Side-chain replacements in a minibinder against a Lewinellaceae DinB family protein

A phenylalanine set in a loop, beside a largely nonpolar helical surface, is the most distinctive residue of this site on the target, a DinB family protein from Lewinellaceae. Every structure and every effect on binding described here is predicted by computation, not measured.

Target sequence: MTTEFYQEQYEVLHRPMPMFGSGVEESLEPIDEADFHQPVGHRTIAQLVGHIVAWRRNTALRFRGLPRPKIELNSPEDWPDYSGKTKAEMLAELRETKNEMLRAFEEFDYGKVNEKLHPDYYYTYRHALDGAVQHDIYHLGQINLLAKLISS

Starting binder, 66 residues: SDMFISYRGQIMAQASIILDNQKNNPSEEMKKTIVKMKKILHELGEEAKAKGFPELLELAEELIAL

This is the structural model for those sequences.
């Protein structure tokens, strides 16, 4: 229940699967190009995609044991400017970063799962693995809401 | 279960958008959008109940009422 568990969580996030609600690709596929950039309050679908992609890339480095830059709250690294991205590019990046996460879960040394991320912190690699899934589920919920509003 | 965690996380995320927009001095157009968002969140709660998680519908209803 290690590699396959986390890989399955990310597959469910992307594929159309009625038992888990709408997947991110299923929710976004019917959305017209311009509507990725349509604000609902202070957020667009494009902003949410950029945020997800940025954190997947950063998190995959952590699970591979590679150096990763710090993402500061509300920085351009946290919320990259996706205003110039096309639908095709954003869907491709979601698929690409899903695969990066799948590889990261395969490469992760699960013997370290209970090790602290840093000696001074309470958080372990288990918290980081579970947190990656929770972060994507959370923002999938936001994307699904925006997509349904646009389609209504 | 995996299904419970997924529905709960999505419910919390949708509620967060609704609450943020309620607190940000919503325009009349945004007030109408909030009503639609609450309906979508309630439908998600009903879906979770249909999957065997009636407590998630209760959660959705509580969050809508805030």

Helix 1 of the binder runs from target Gln9 and the loop residue Phe20 along the target helix bearing Tyr138, Gly141 and Leu145. Helix 2 meets target Leu145, Lys148 and Leu149. All replacements are in the binder, and each mutant is built on and compared with the reference, the best design up to that point.

1. Mutant p.Gln10Leu/p.Ser16Thr is predicted to bind more weakly than the starting design, which remains the reference. In helix 1, Gln10 lies against target Leu140 and Gly141 and hydrogen-bonds to Asn144, whereas leucine turns to Phe20 and Ile137. Thr16 keeps the serine's hydrogen bond to target Tyr138. Losing the amide may be the cost, but the two replacements are not separated.

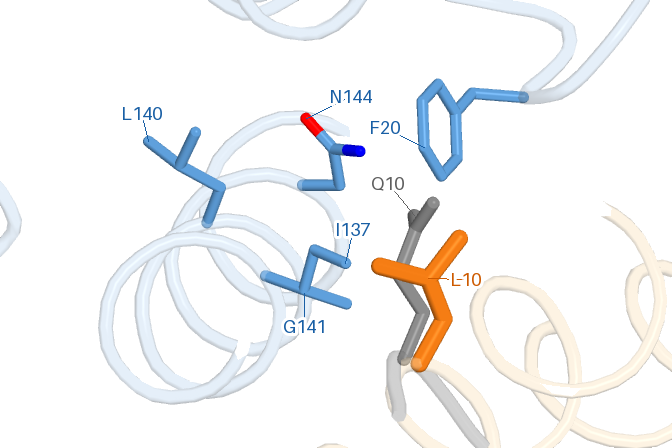
Replacement p.Gln10Leu, with the old side chain in gray, the new in orange, and target Phe20, Ile137, Leu140, Gly141 and Asn144 in blue. Only one of the repeated predictions is pictured each time, with dashes for its possible hydrogen bonds; a bond that most other predictions lack is treated as absent in the text.

2. With p.Met37Ala/p.Ile40Val, predicted binding is much weaker, and neither replacement is kept. Both original helix 2 residues rest on target Leu145 and Leu149, and Ile40 also reaches Lys148. The mutant cannot be placed reliably on the target, so its contacts are unknown. Shortening both side chains probably removes too much of this hydrophobic patch.

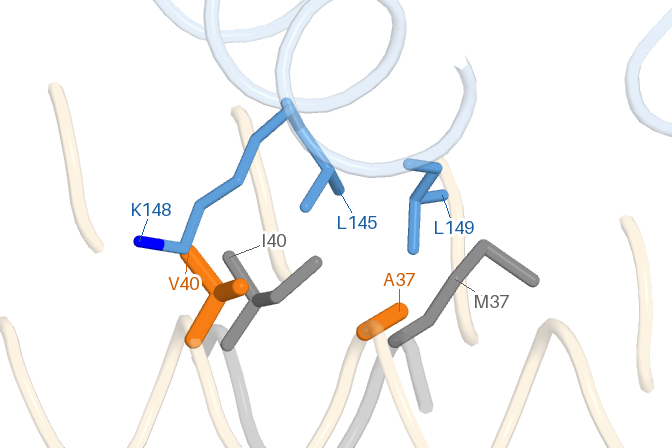
Replacements p.Met37Ala/p.Ile40Val with target Leu145, Lys148 and Leu149.

3. Mutant p.Asp2Tyr is predicted to bind more tightly and becomes the reference. At the start of helix 1, tyrosine gives up the aspartate's hydrogen bond to target Gln9 but still lies against Gln9 and Phe20. An aromatic ring plausibly suits these partly nonpolar surroundings better than a carboxylate, which is costly to withdraw from water.

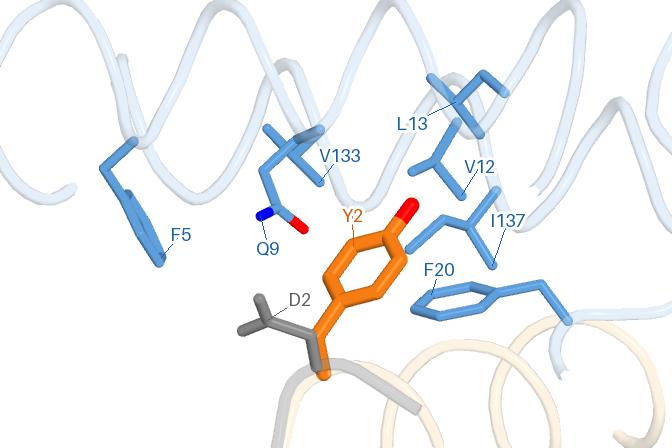
Replacement p.Asp2Tyr with target residues including Gln9, Val12, Phe20 and Ile137.

4. Mutant p.Ala13Gln is far less likely to bind, by the model, and is set aside. Ala13, midway along helix 1, sits against target Tyr138 and Gly141. No dependable arrangement emerges with glutamine. Because the target glycine has no side chain, the helices can approach closely here, probably leaving no room for a long residue.

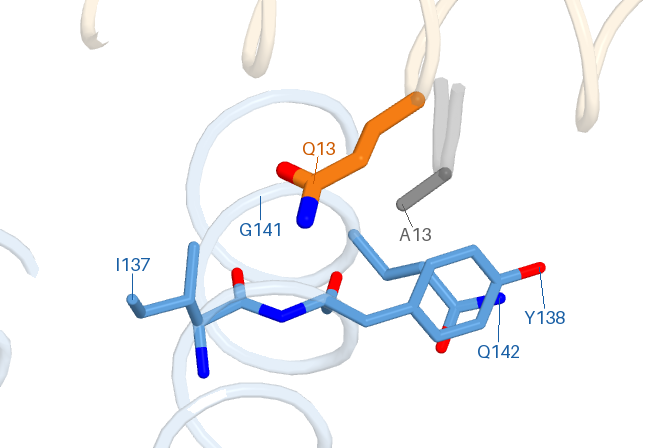
Replacement p.Ala13Gln with target Ile137, Tyr138, Gly141 and Gln142.

5. Predicted binding is stronger with p.Tyr2Phe, which is carried forward. Phenylalanine retains the contacts with target Gln9 and Phe20 and adds Val12, Val133 and Ile137. Without a hydroxyl that needs water or a polar partner, the ring appears to settle further among these aliphatic side chains.

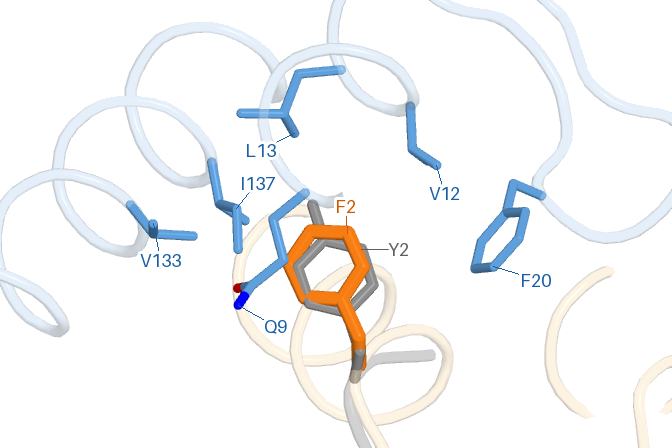
Replacement p.Tyr2Phe with target Gln9, Val12, Leu13, Phe20, Val133 and Ile137.

6. Mutant p.Gln10Trp/p.Asp20Glu is predicted to bind more tightly, and both replacements enter the reference. Gln10 touches target Gly141 and hydrogen-bonds to Asn144. Tryptophan spans target Phe20, Ile137, Leu140, Gly141 and Asn144 and donates a hydrogen bond to the Ile137 backbone. Elsewhere, binder Ser6 meets target Phe20, and binder Gln14 and Ser16 gain hydrogen bonds to target Asn144 and Gln142, respectively. Binder position 20, also in helix 1, makes no lasting contact in either form, so the broad indole is the likelier contributor, although it is not tested alone.

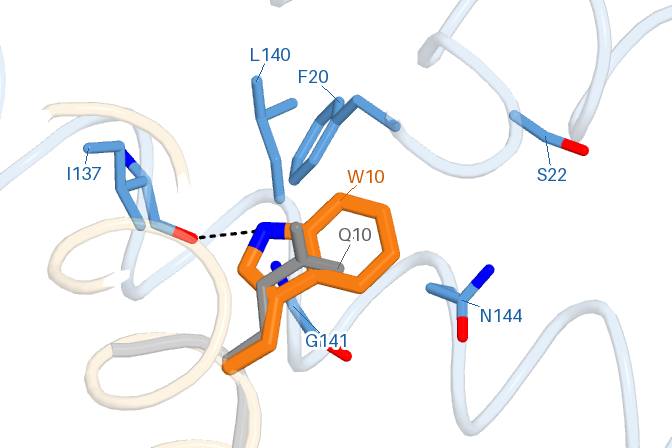
Replacement p.Gln10Trp with target Phe20, Ser22, Ile137, Leu140, Gly141 and Asn144.

7. Mutant p.Ala13Gly is more likely to bind, by the model, and takes over as the reference. The alanine's contacts with target Tyr138 and Gly141 give way to a hydrogen bond between the glycine backbone and target Gln142. Binder Ser16 loses its own bond to that glutamine, while binder Met12 now reaches target Tyr138. Removing the methyl group may let the helices sit closer.

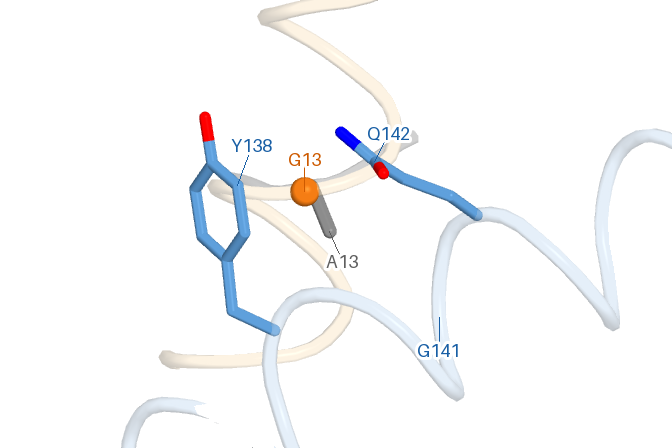
Replacement p.Ala13Gly with target Tyr138, Gly141 and Gln142.

8. With p.Trp10Gln/p.Met37Ala, predicted binding is about the same, and the reference stands. Gln10 loses the tryptophan's contact with target Phe20 but touches Ile137, Leu140 and Gly141 and hydrogen-bonds to Asn144. Ala37, like methionine, meets target Leu145 and Leu149. Binder Gln14 loses its bond to target Asn144, and binder Lys36 its contact with target Leu149. The tolerance of Ala37 suggests that mutant 2 suffers from Val40 or from the combined shortening, though the backgrounds differ.

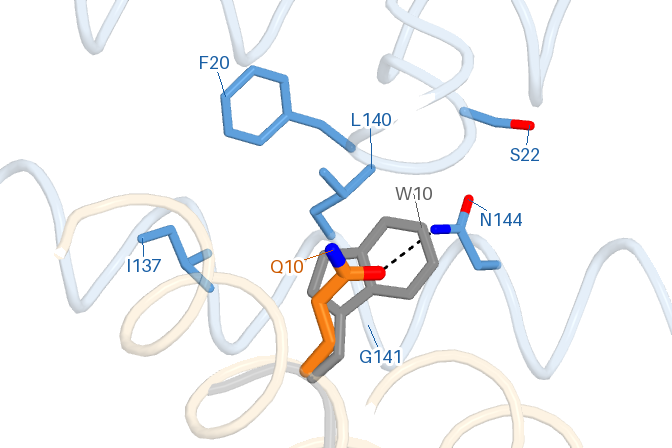
Replacement p.Trp10Gln with target Phe20, Ser22, Ile137, Leu140, Gly141 and Asn144.

9. Mutant p.Ser6Tyr is predicted to bind about as tightly as the reference and is not retained. Ser6, in helix 1, touches only target Phe20. Tyrosine adds target Val12, Leu13 and a hydrogen bond to the Ser22 backbone. Binder Phe2 also regains target Phe20, and binder Ser16 leans on target Tyr138 and bonds to Gln142. The contacts do not explain why this larger interface brings no gain.

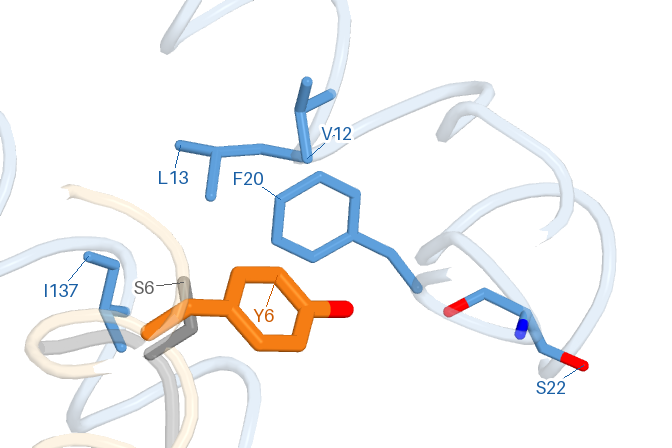
Replacement p.Ser6Tyr with target Val12, Leu13, Phe20, Ser22 and Ile137.

10. For p.Gly13Tyr, predicted binding is far weaker, so glycine stays. The reference has a hydrogen bond from the backbone here to target Gln142, whereas the mutant yields no trustworthy complex. As with glutamine in mutant 4, the added bulk probably holds the helices apart.

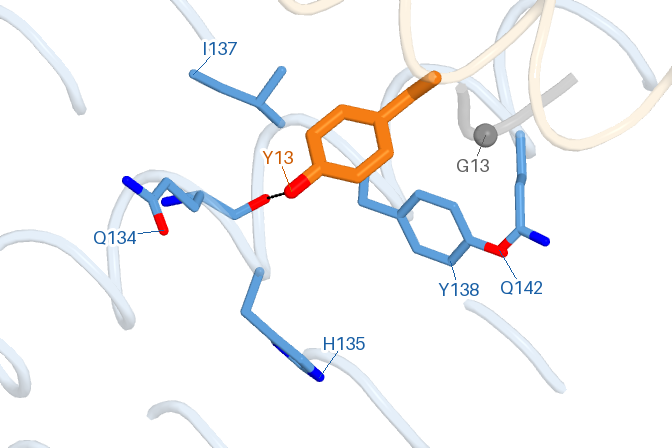
Replacement p.Gly13Tyr with target Gln134, His135, Ile137, Tyr138 and Gln142.

11. Mutant p.Met3Glu is about as likely to bind as the reference, by the model, and is not adopted. Either side chain, near the start of helix 1, rests on target Met19. Acceptance of a charge suggests a position at the rim, where the carboxylate can remain in water.

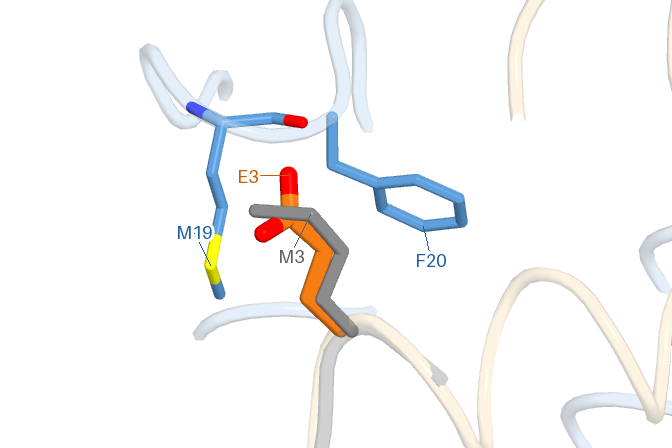
Replacement p.Met3Glu with target Met19 and Phe20.

12. Replacement p.Met12Leu leaves predicted binding essentially unchanged, and the reference keeps methionine. Both residues lie against target Tyr138 from helix 1, so a branched and an unbranched nonpolar chain seem to cover the ring similarly.

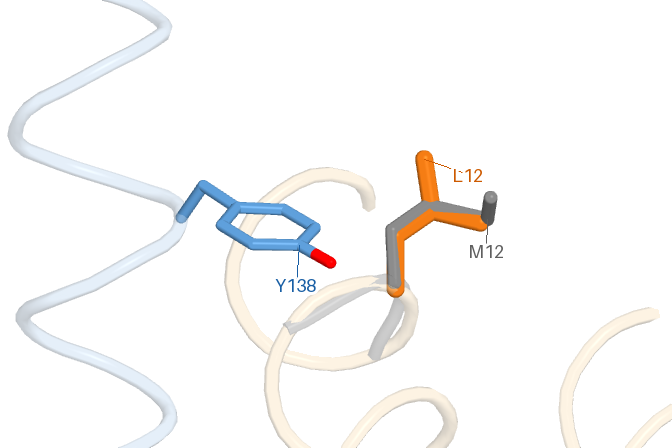
Replacement p.Met12Leu with target Tyr138.

13. Mutant p.Trp10Ala/p.Met12Tyr is predicted to bind about as well as the reference, which is retained. Ala10 keeps target Phe20 but loses Ile137, Leu140, Gly141 and Asn144, while Tyr12 takes the methionine's place against target Tyr138. The contacts do not account for so little effect. Tyrosine may compensate, or, as mutant 8 also suggests, tryptophan may be dispensable once Gly13 is present.

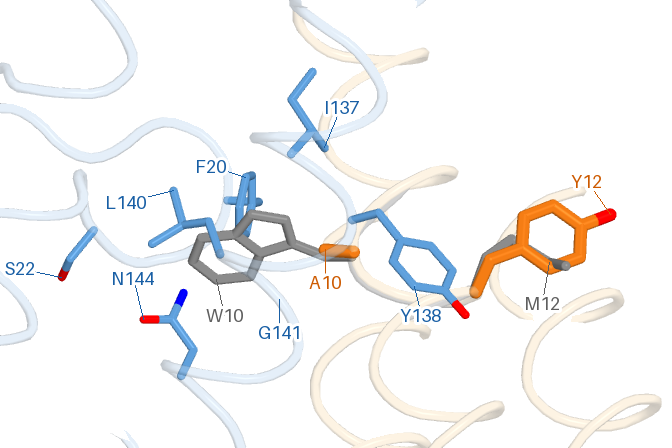
Replacements p.Trp10Ala/p.Met12Tyr with target residues including Phe20, Ile137, Tyr138, Leu140 and Asn144.

14. Mutant p.Gly13Met is predicted to bind much more weakly and is dropped. Glycine bonds through its backbone to target Gln142, but with methionine the binder has no well-defined position. That a flexible nonpolar chain fares like glutamine and tyrosine points to size, more than polarity, as the obstacle.

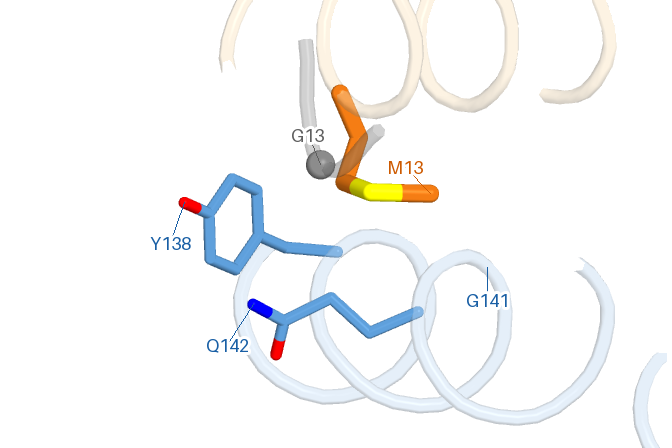
Replacement p.Gly13Met with target Tyr138, Gly141 and Gln142.

15. With p.Asn21Leu, predicted binding is much the same, and the reference is unchanged. Late in helix 1, asparagine only grazes target Gly41, and leucine brushes Val40 and Gly41. Contact with this loop is probably too slight for added hydrophobicity to matter.

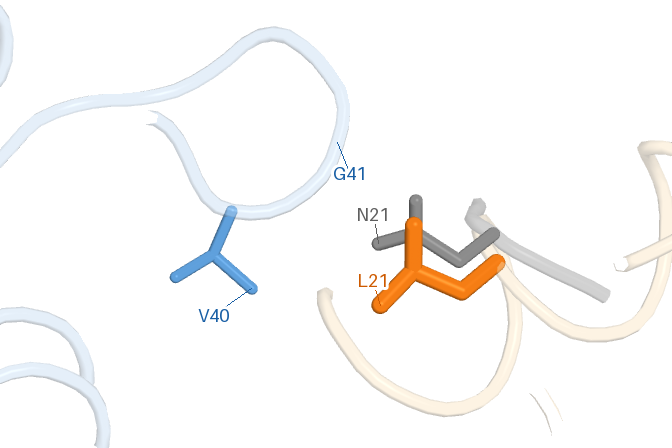
Replacement p.Asn21Leu with target Val40 and Gly41.

16. Mutant p.Met30Leu is about equally likely to bind, by the model, and is not carried forward. This helix 2 position skims the same target loop, at Val40 and Gly41 with methionine and at Gly41 and His42 with leucine. Binder Glu20 gains a salt bridge to target Arg43, and binder Asn21 meets target His42 and hydrogen-bonds to its backbone. Binder Thr33, however, leaves target Leu149, and these changes may offset one another.

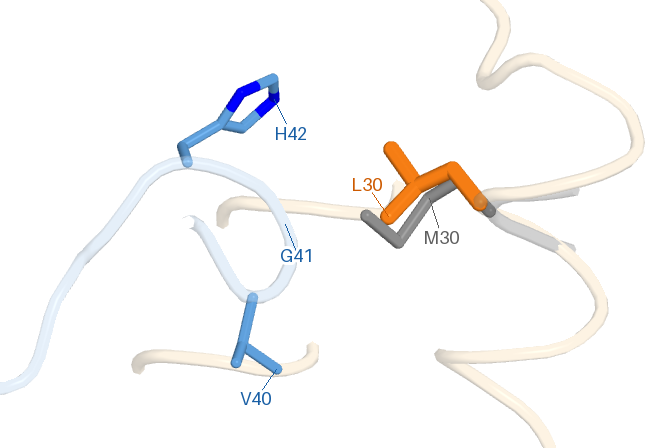
Replacement p.Met30Leu with target Val40, Gly41 and His42.

The best design overall is mutant 7, which differs from the start by p.Asp2Phe/p.Gln10Trp/p.Ala13Gly/p.Asp20Glu. It is predicted to bind far more tightly than the starting design, and its interface is modelled with confidence.

Final sequence: SFMFISYRGWIMGQASIILENQKNNPSEEMKKTIVKMKKILHELGEEAKAKGFPELLELAEELIAL

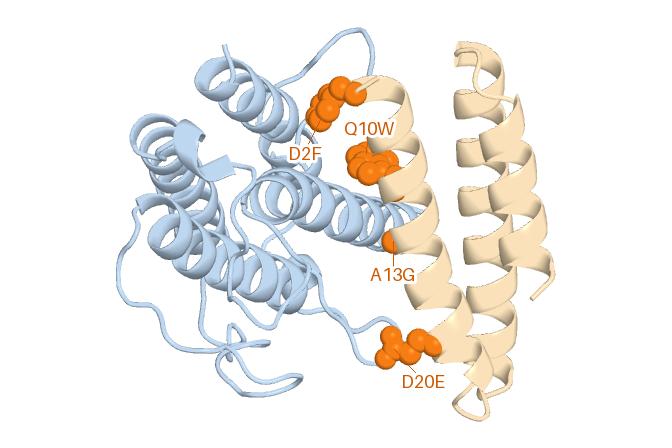
The whole final complex, with the target in pale blue, the binder in pale orange and the side chains that differ from the start as orange spheres.

The predictions favor a binder whose first helix lies close against target Tyr138, Gly141 and Gln142. Binder position 13 does best as glycine, with alanine second. Position 2 favors a nonpolar aromatic ring facing target Val12, Val133 and Ile137, with phenylalanine ahead of tyrosine and tyrosine ahead of aspartate. Tryptophan at position 10 covers the surface from target Phe20 to Asn144, although glutamine and alanine are tolerated in double mutants containing Gly13. Binder Gln14 and Ser16 supply hydrogen bonds and Ile17 adds packing, but none is tested alone.

On helix 2, the predictions favor keeping nonpolar bulk at positions 37 and 40 against target Leu145 and Leu149. The replacements tried at binder positions 3, 6, 12, 21 and 30 make little difference, even where they add contacts. The changes to avoid are a large side chain at position 13, shortening positions 37 and 40 together and, less severely, pairing Leu10 with Thr16.